# Designing a Minibinder for a Sulfurovum Beta-Lactamase

One arginine gives this binding site its character. It sits on a target helix with an acidic residue about one turn away on either side and a tyrosine right beside it, so a binder must satisfy a positive charge, avoid crowding negative ones, and still cover nonpolar surface. The target is a beta-lactamase from an unclassified Sulfurovum, and the sequence shown may be one domain of it. The binder is a small helical protein of 92 residues.

Target sequence: MATLQEAIDAFNNNELELSFKLFHELKSTNDADVLFYIGLHYKEGYGTAVDMDNALYYWKKANNKGSLDAKYRLLEITQTTSQCCKN

Starting binder sequence: SKEAAEKLEELAEEVKSFPPEDKEALKEVLKKQRDSKSKKPIKPAVVQLEIKSRKKGSPMADFLLRLHLLMDKQDDKKAKEIADRILEALKQ

The predicted pose of the binder on its target:
Amino acid sequence: MATLQEAIDAFNNNELELSFKLFHELKSTNDADVLFYIGLHYKEGYGTAVDMDNALYYWKKANNKGSLDAKYRLLEITQTTSQCCKN
Amino acid sequence: SKEAAEKLEELAEEVKSFPPEDKEALKEVLKKQRDSKSKKPIKPAVVQLEIKSRKKGSPMADFLLRLHLLMDKQDDKKAKEIADRILEALKQ
């Protein structure tokens, strides 16, 4: 089983496909940091296709678990979505 | 936009007030990622520094979030210009 640090190290080394795989292996822990990173990978397309629905889903879960990083990301996205409705 | 340029200048002034260790870490991230042939954009490295800073309770975390969001709204050329402006401010 991957550790959180192993997944973060892959991210820092720009091994984004590995990073995504490792964070998903950790998903069952419901760790706020793990959930935040999964949402980040979906938002930016790191190791996966961009998927805003999944990004929001995982960031909402991370926020519920106490992730401040997810909280601030959700605030910025909801403000942008409310203010910019093009295409 | 005009607002984006104003936000960039506010960030450039704000970065000068951080501890030297934080300023050096940001400088290394911005310089190394710009000069790298790793194909990764500068934004992942900024996000990682943001997360580390937030775990330490550093006020740089909020700065880095705003920096990342500013870069995210720009194309690659503008993101590099933003990084250059911040690097310039770090050299004060």
């Amino acid at each position: 089983m991957a550790t959180l640090q192993e997944a973060i190290d892959a991210f820092n080394n720009n091994e984004l496909e590995l990073s995504f795989k490792l964070f998903h292996e950790l998903k069952s822990t419901n760790d706020a940091d793990v959930l935040f990173y999964i949402g980040l990978h979906y938002k930016e397309g790191y190791g996966t296709a961009v998927d805003m629905d999944n990004a929001l889903y995982y960031w909402k879960k991370a926020n519920n678990k106490g992730s401040l990083d997810a909280k601030y990301r959700l605030l910025e996205i909801t403000q942008t979505t409310s203010q910019c409705c093009k295409n | 936009s005009k607002e984006a340029a104003e936000k960039l200048e506010e960030l450039a002034e704000e970065v000068k007030s951080f501890p030297p260790e934080d300023k050096e870490a940001l400088k290394e991230v911005l310089k190394k990622q710009r000069d790298s042939k790793s194909k990764k954009p500068i934004k992942p490295a900024v996000v990682q520094l943001e997360i580390k800073s937030r775990k330490k309770g550093s006020p740089m975390a909020d700065f880095l979030l705003r920096l990342h969001l500013l870069m995210d709204k720009q194309d690659d050329k503008k993101a590099k210009e933003i990084a250059d402006r911040i690097l310039e401010a770090l050299k004060q």

The arginine is the target's R73, flanked by D69 and E76, with Y72 next to it. Further along the site are the nonpolar and aromatic residues F11, L16, F36, Y37, L40 and Y46, the polar N12 and N14, and a charged pair, K43 and E44.

The binder meets this surface with its third and fourth helices. In the starting design, E50 on helix 3 formed a salt bridge with the target's R73, while P44, V47 and I51 covered nonpolar surface. On helix 4, L65 and L69 lay against the Y72–E76 stretch, and D72 paired with the target's K43.

All structures here are computed, and every statement about binding rests on how a structure prediction model scored the interface, not on an experiment. Each variant is compared with the reference, meaning the best design so far.

## Helix 3 against R73 and F11

The first variant carried E50D, and it is expected to be a weaker binder than the starting design. The binder's E50 had formed a salt bridge with the target's R73 while sitting near the like-charged D69. With aspartate there, the model gave no reliable placement, so no new contacts can be read. Aspartate keeps the negative charge but is one carbon shorter, which may leave it short of R73. The starting design stayed the reference.

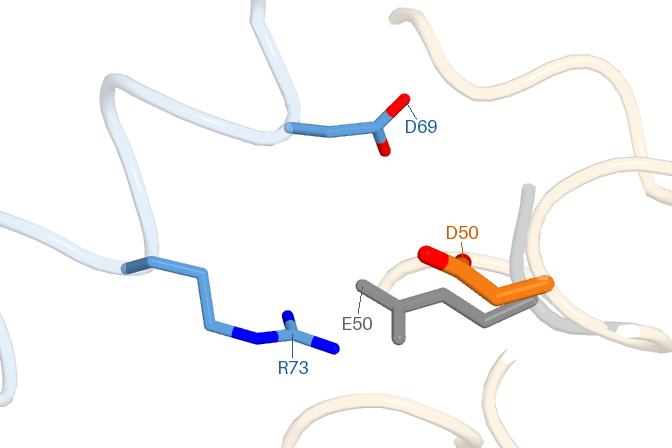
E50D laid onto the earlier design's pose, with the old side chain gray, the new one orange and the target's D69 and R73 blue. Throughout, dashed lines are the polar contacts of just the one model drawn; the description keeps to bonds found in a majority of the models.

Next came P44L, near the start of helix 3. This variant is expected to be a much stronger binder, and it became the reference. P44 had touched the target's F11 and Y46; L44 reached those two plus N14 and L16. The binder also shifted on the target, and its Q48 gained hydrogen bonds to N14 and to the backbone of F11. Leucine's larger, flexible nonpolar side chain probably suits this greasy patch better, though the shift may have contributed too.

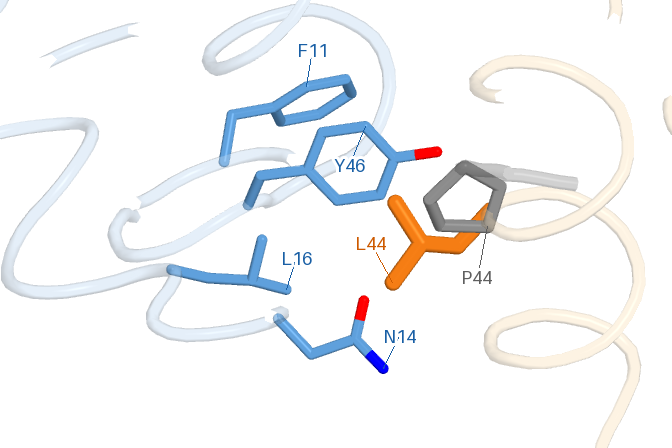
P44L beside the target's F11, N14, L16 and Y46.

Q48K followed, one turn further along helix 3. It is expected to bind about as well as the reference, which was kept. The binder's Q48 had rested on the target's F11 and hydrogen-bonded to that residue's backbone and to N14. K48 touched F11 and N12, with hydrogen bonds to N14 and to the backbone of N12. Both side chains are long and polar, which may be why one could stand in for the other.

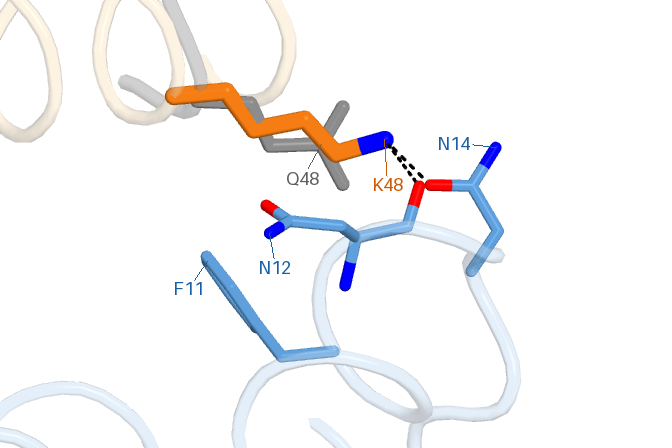
Q48K beside the target's F11, N12 and N14.

## Helix 4 along the R73–E76 stretch

The mutation L69K moved attention to helix 4. The variant is expected to be a weaker binder, and the reference held. L69 had rested against the target's E76; K69 instead made a hydrogen bond to the backbone of E76. That polar contact apparently did not repay the loss of a nonpolar side chain. A salt bridge between the binder's K43 and the target's E44 also disappeared.

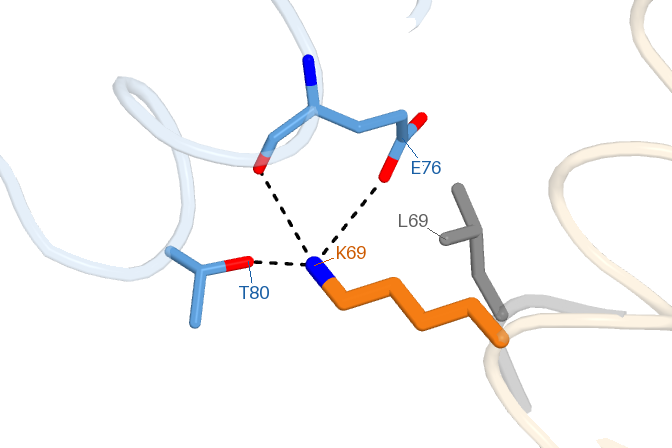
L69K beside the target's E76 and T80.

With D72A, one turn further along, the model expects a much weaker binder, so the mutation was not kept. D72 had formed a salt bridge with the target's K43, despite lying near the like-charged E44. A72 had only a marginal contact with E44. Alanine has no charge to offer K43, the likeliest reason for the drop. The neighboring salt bridge between the binder's K43 and the target's E44 was lost as well.

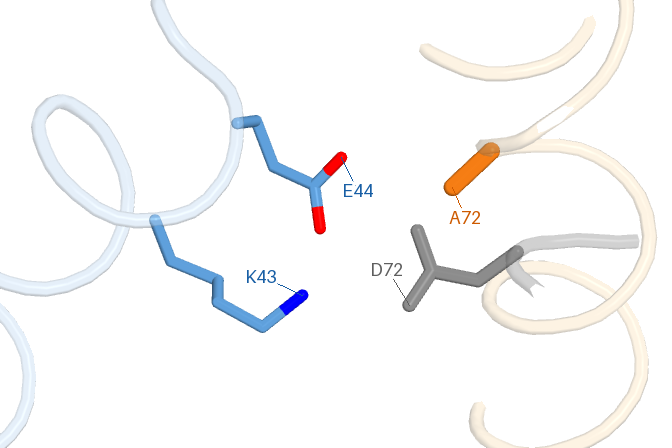
D72A beside the target's K43 and E44.

Another variant combined L65E + H68F + K78E. It is expected to be a much weaker binder, and the reference was unchanged. L65 had covered the target's Y72 and R73, but E65 kept only Y72. H68 had hydrogen-bonded to E44, whereas F68 made only slight contact with E44, Y46 and R73. Position 78 had no steady target contact before or after. Putting a charge where leucine had covered an aromatic ring may have hurt, but the three mutations cannot be separated.

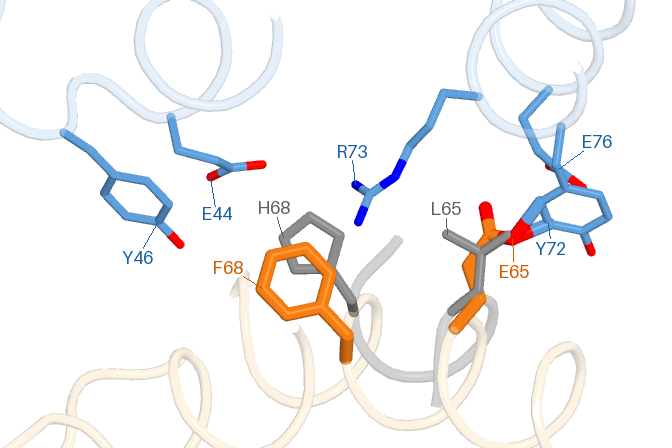
L65E and H68F beside the target's E44, Y46, Y72, R73 and E76.

V47L + L65W + L69K were then tested together, giving a variant expected to be a weaker binder; none was carried forward. L47 still rested on the target's L40, as V47 had. W65 touched R73 and E76 but no longer Y72. K69 formed a salt bridge with E76, a fuller pairing than lysine had made there alone. Even so, the overall prediction fell, and the contacts do not show which mutation was responsible.

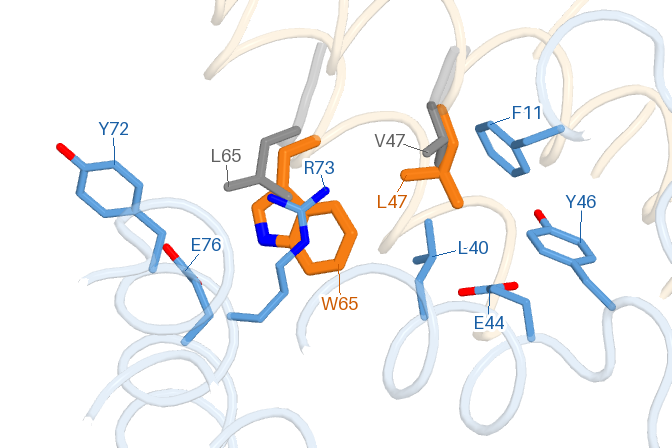
V47L and L65W beside the target's F11, L40, E44, Y46, Y72, R73 and E76.

Position 69 was changed again, this time by L69F alone. The variant is expected to be a stronger binder, and F69 joined L44 in the reference. Where L69 had met only the target's E76, F69 touched R73, E76 and I77. A likely reason is that the broad aromatic ring covers more of this surface, including the nonpolar I77.

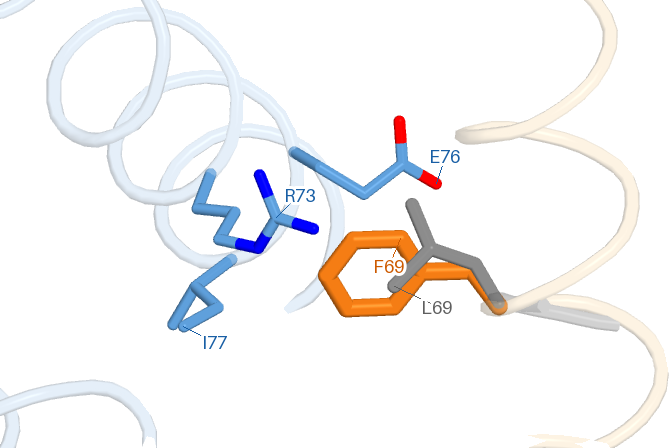
L69F beside the target's R73, E76 and I77.

F69M tested a different nonpolar side chain at the same place. The model expects this variant to bind much more weakly, so F69 stayed. M69 touched only E76, giving up R73 and I77. Methionine is nonpolar but lacks a ring, so it probably offers less flat surface to the target here.

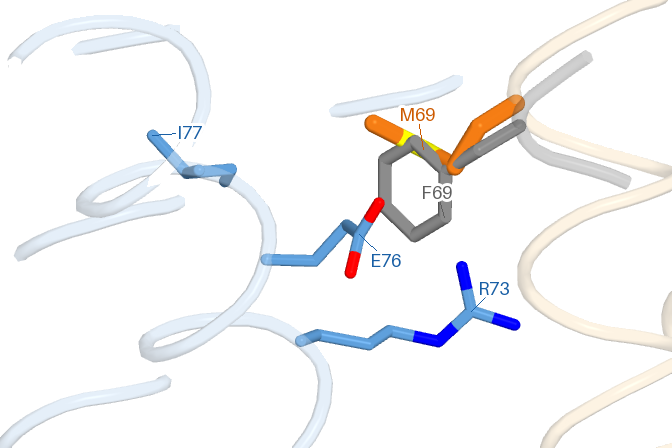
F69M beside the target's R73, E76 and I77.

## Both helices across the site

E50D was tried again, now on a reference containing L44 and F69. It is expected to be a much weaker binder, and E50 was retained. The salt bridge to the target's R73 gave way to a hydrogen bond with Y37, and the binder shifted. I51 lost F36, while R54 and L65 both lost Y72. As before, the shorter acid may not reach R73 well.

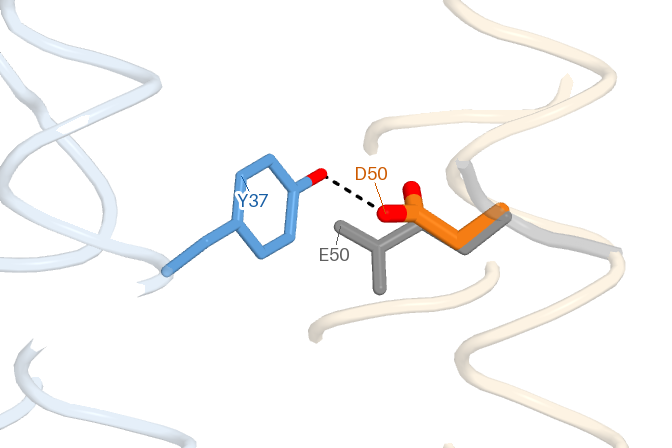
E50D beside the target's Y37, with the old binder laid onto the new pose.

The next variant joined L44Q + D62G + D72N. It is expected to be a much weaker binder, leaving the reference as it was. In that reference, L44 covered the target's F11, N14, L16 and Y46, D62 made slight contact with Y72, and D72 paired with K43. The model could not place the variant reliably. Q44 is more polar and N72 is uncharged, so either could plausibly weaken its site, but this test does not divide the blame.

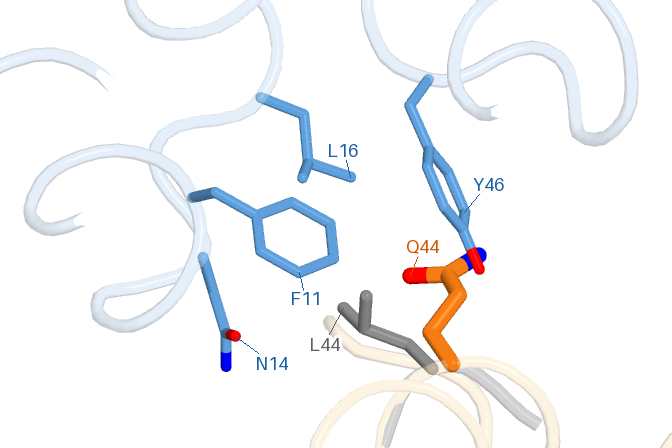
L44Q laid onto the earlier design's pose, beside the target's F11, N14, L16 and Y46.

V47A trimmed a side chain in the middle of the helix 3 contact. The variant is expected to be a weaker binder, so V47 remained. V47 had rested on the target's L40, while A47 touched F11 instead. Alanine is probably too small to cover L40 as valine did.

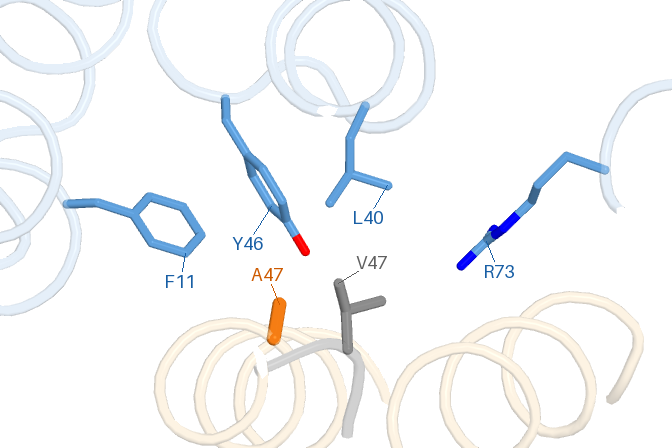
V47A beside the target's F11, L40, Y46 and R73.

L44V + Q48S + F69Y came as a set. Together they are expected to give a much weaker binder, and the reference was kept. V44 held on to the target's F11 and Y46 but lost N14 and L16. S48 kept a single hydrogen bond, to N12, and Y69 touched only E76. All three positions lost contacts, perhaps partly because valine and serine are smaller than the residues they replaced. No single mutation can be held responsible.

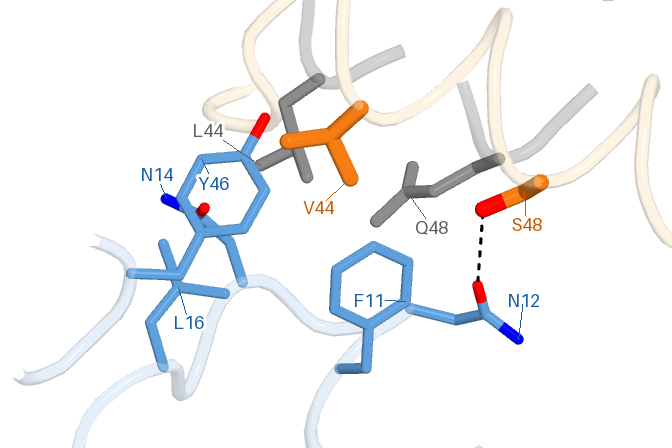
L44V and Q48S beside the target's F11, N12, N14, L16 and Y46.

The combination L8A + K31E + H68F is expected to be a stronger binder, and all three mutations entered the reference. Positions 8 and 31, on helices 1 and 2, had no steady target contact before or after. H68 had hydrogen-bonded to the target's E44; F68 rested against that residue instead. H68F is thus the only one of the three with a visible change at the interface, but the gain cannot be assigned to it. The same mutation had also appeared in a much weaker combination.

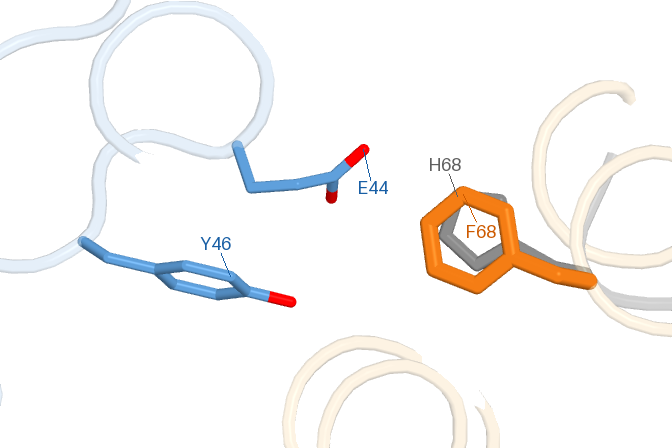
H68F beside the target's E44 and Y46.

## The helix 4 face and its partners on helix 3

Q33E + L65R + F69M were tested on the updated reference. The variant is expected to be a much weaker binder, and nothing was carried forward. Q33 had no steady target contact, L65 covered the target's Y72 and R73, and F69 covered R73 and E76. No reliable placement emerged for the variant. Arginine at 65 would bring positive charge toward the target's own R73, a plausible problem, but F69M had already looked poor alone.

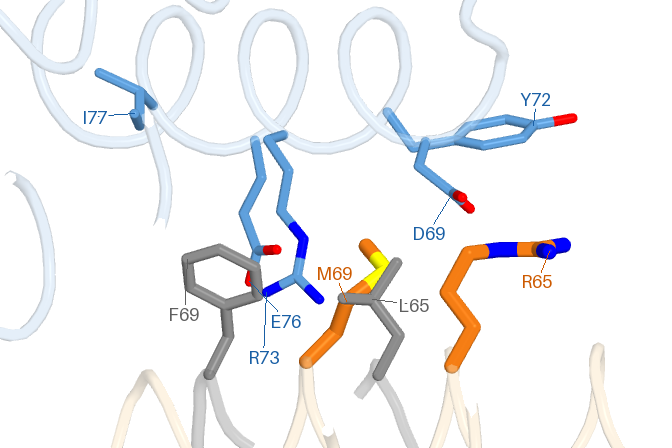
F69M and L65R beside the target's D69, Y72, R73, E76 and I77.

K73P placed a proline within helix 4. It is expected to be a much weaker binder, so K73 stayed. K73 had formed a salt bridge with the target's E76; P73 had only a marginal contact with E44. The neighboring D72 also lost its salt bridge to K43. Proline removes the positive charge and tends to disrupt helices, which could account for both losses.

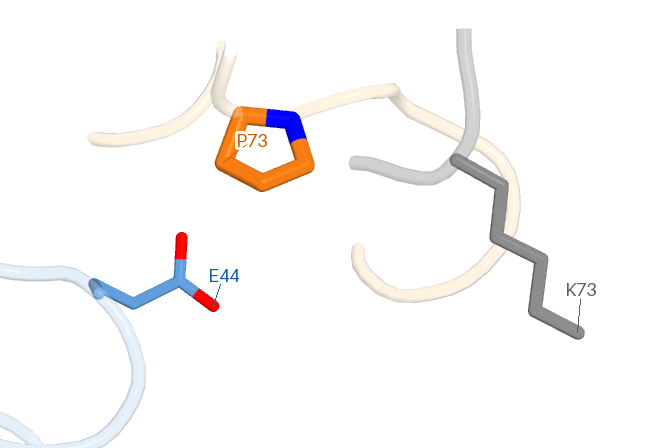
K73P beside the target's E44, with the old binder laid onto the new pose.

F69R put a long, charged side chain at position 69. This variant, too, is expected to be a much weaker binder, and F69 was kept. R69 had no steady contact with the target, whereas F69 had covered R73 and E76. L65 also lost its contacts with Y72 and R73. Arginine's positive charge is probably unwelcome so near the target's R73.

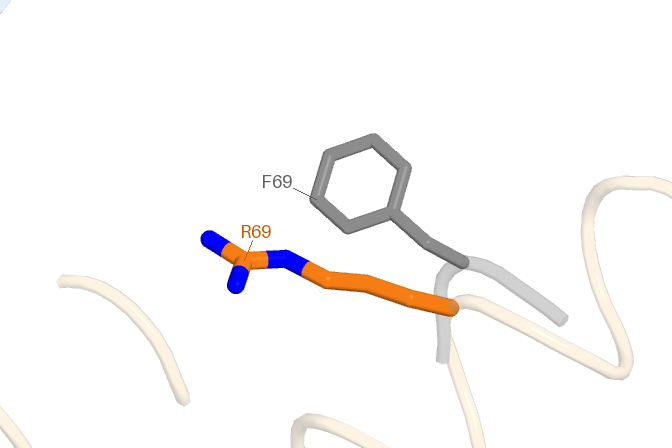
F69R with the old binder laid onto the new pose; no target residue is close enough to be drawn.

K43L + E50H + L65R changed both helices at once. The result is expected to be a much weaker binder, and the reference stood. The binder's K43 had paired with the target's E44, E50 with R73, and L65 had covered Y72 and R73. The variant had no dependable pose. Two charged partners were removed and a positive charge was added near R73, any of which might matter; their shares are unknown.

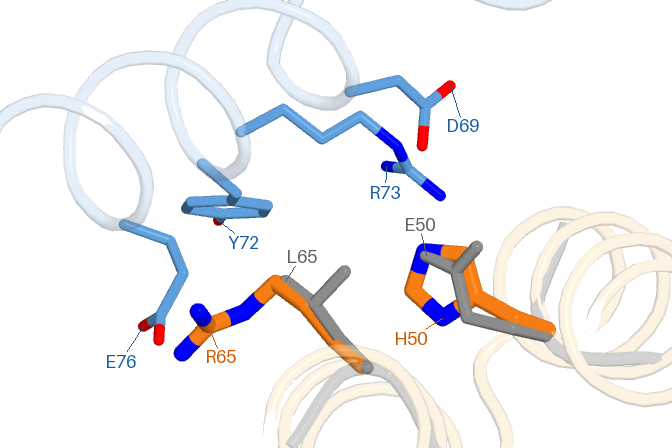
L65R and E50H laid onto the earlier design's pose, beside the target's D69, Y72, R73 and E76.

L44V + Q48L + I51R altered three neighboring turns of helix 3. This variant is expected to be a much weaker binder, and none of its mutations was adopted. L44 had covered F11, N14, L16 and Y46, Q48 had hydrogen-bonded to N14 and the backbone of F11, and I51 had rested on F36 and Y37. Again the model settled on no clear placement. A charged arginine facing two aromatic residues is one plausible fault, though not an isolated one.

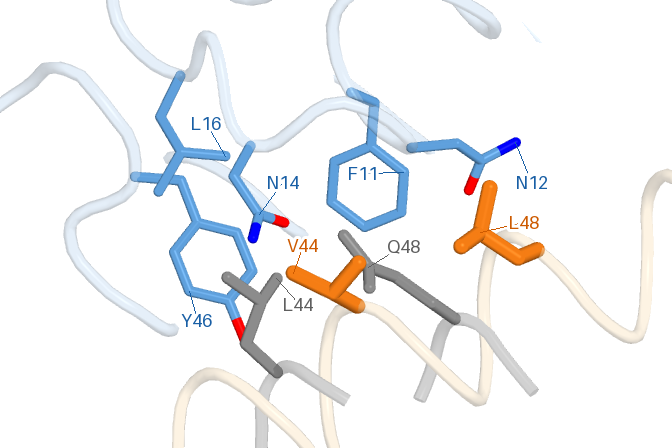
L44V and Q48L laid onto the earlier design's pose, beside the target's F11, N12, N14, L16 and Y46.

## The assembled interface

The overall best design is therefore the starting sequence with P44L + L69F + L8A + K31E + H68F. It is expected to be a much stronger binder than the starting design, though whether it binds in reality is unknown.

Best design sequence: SKEAAEKAEELAEEVKSFPPEDKEALKEVLEKQRDSKSKKPIKLAVVQLEIKSRKKGSPMADFLLRLFFLMDKQDDKKAKEIADRILEALKQ

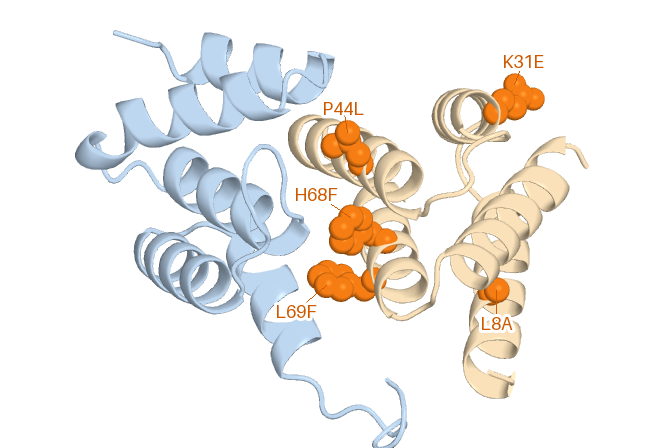
The whole complex, with the target pale blue, the binder pale orange, and side chains that differ from the start shown as orange spheres.

## What this target wants from a binder

The predictions favor a helix 3 that begins with leucine at 44, large enough to cover F11, L16 and Y46. Valine and glutamine there appeared only in weaker combinations, so their individual costs are uncertain. Position 47 favors valine over alanine against L40. Position 48 accepted glutamine or lysine about equally, which points to a long polar side chain; serine and leucine were tested only alongside other changes. At 51, isoleucine suits F36 and Y37, and arginine there remains doubtful but not isolated.

Charge placement matters as much as coverage. Position 50 favors glutamate facing R73, since the shorter aspartate fared worse in both backgrounds. Position 72 favors aspartate facing K43, and 73 favors lysine facing E76, with proline best avoided. The binder's K43 facing E44 also looks useful, though it was changed only in a combination.

On helix 4, position 69 most clearly favors phenylalanine, which was predicted to be better than leucine and much better than methionine or arginine when each was tested alone. Lysine there also fell short of leucine, even with E76 nearby. Leucine at 65 covers Y72 and R73, and every combination that replaced it was predicted to be weaker, so keeping it is prudent but not proven. Phenylalanine at 68 belongs to the best design, yet its own contribution is unresolved. In short, the predictions favor broad nonpolar side chains over the aromatic and greasy patches, with full-length charged partners for R73, K43 and E76.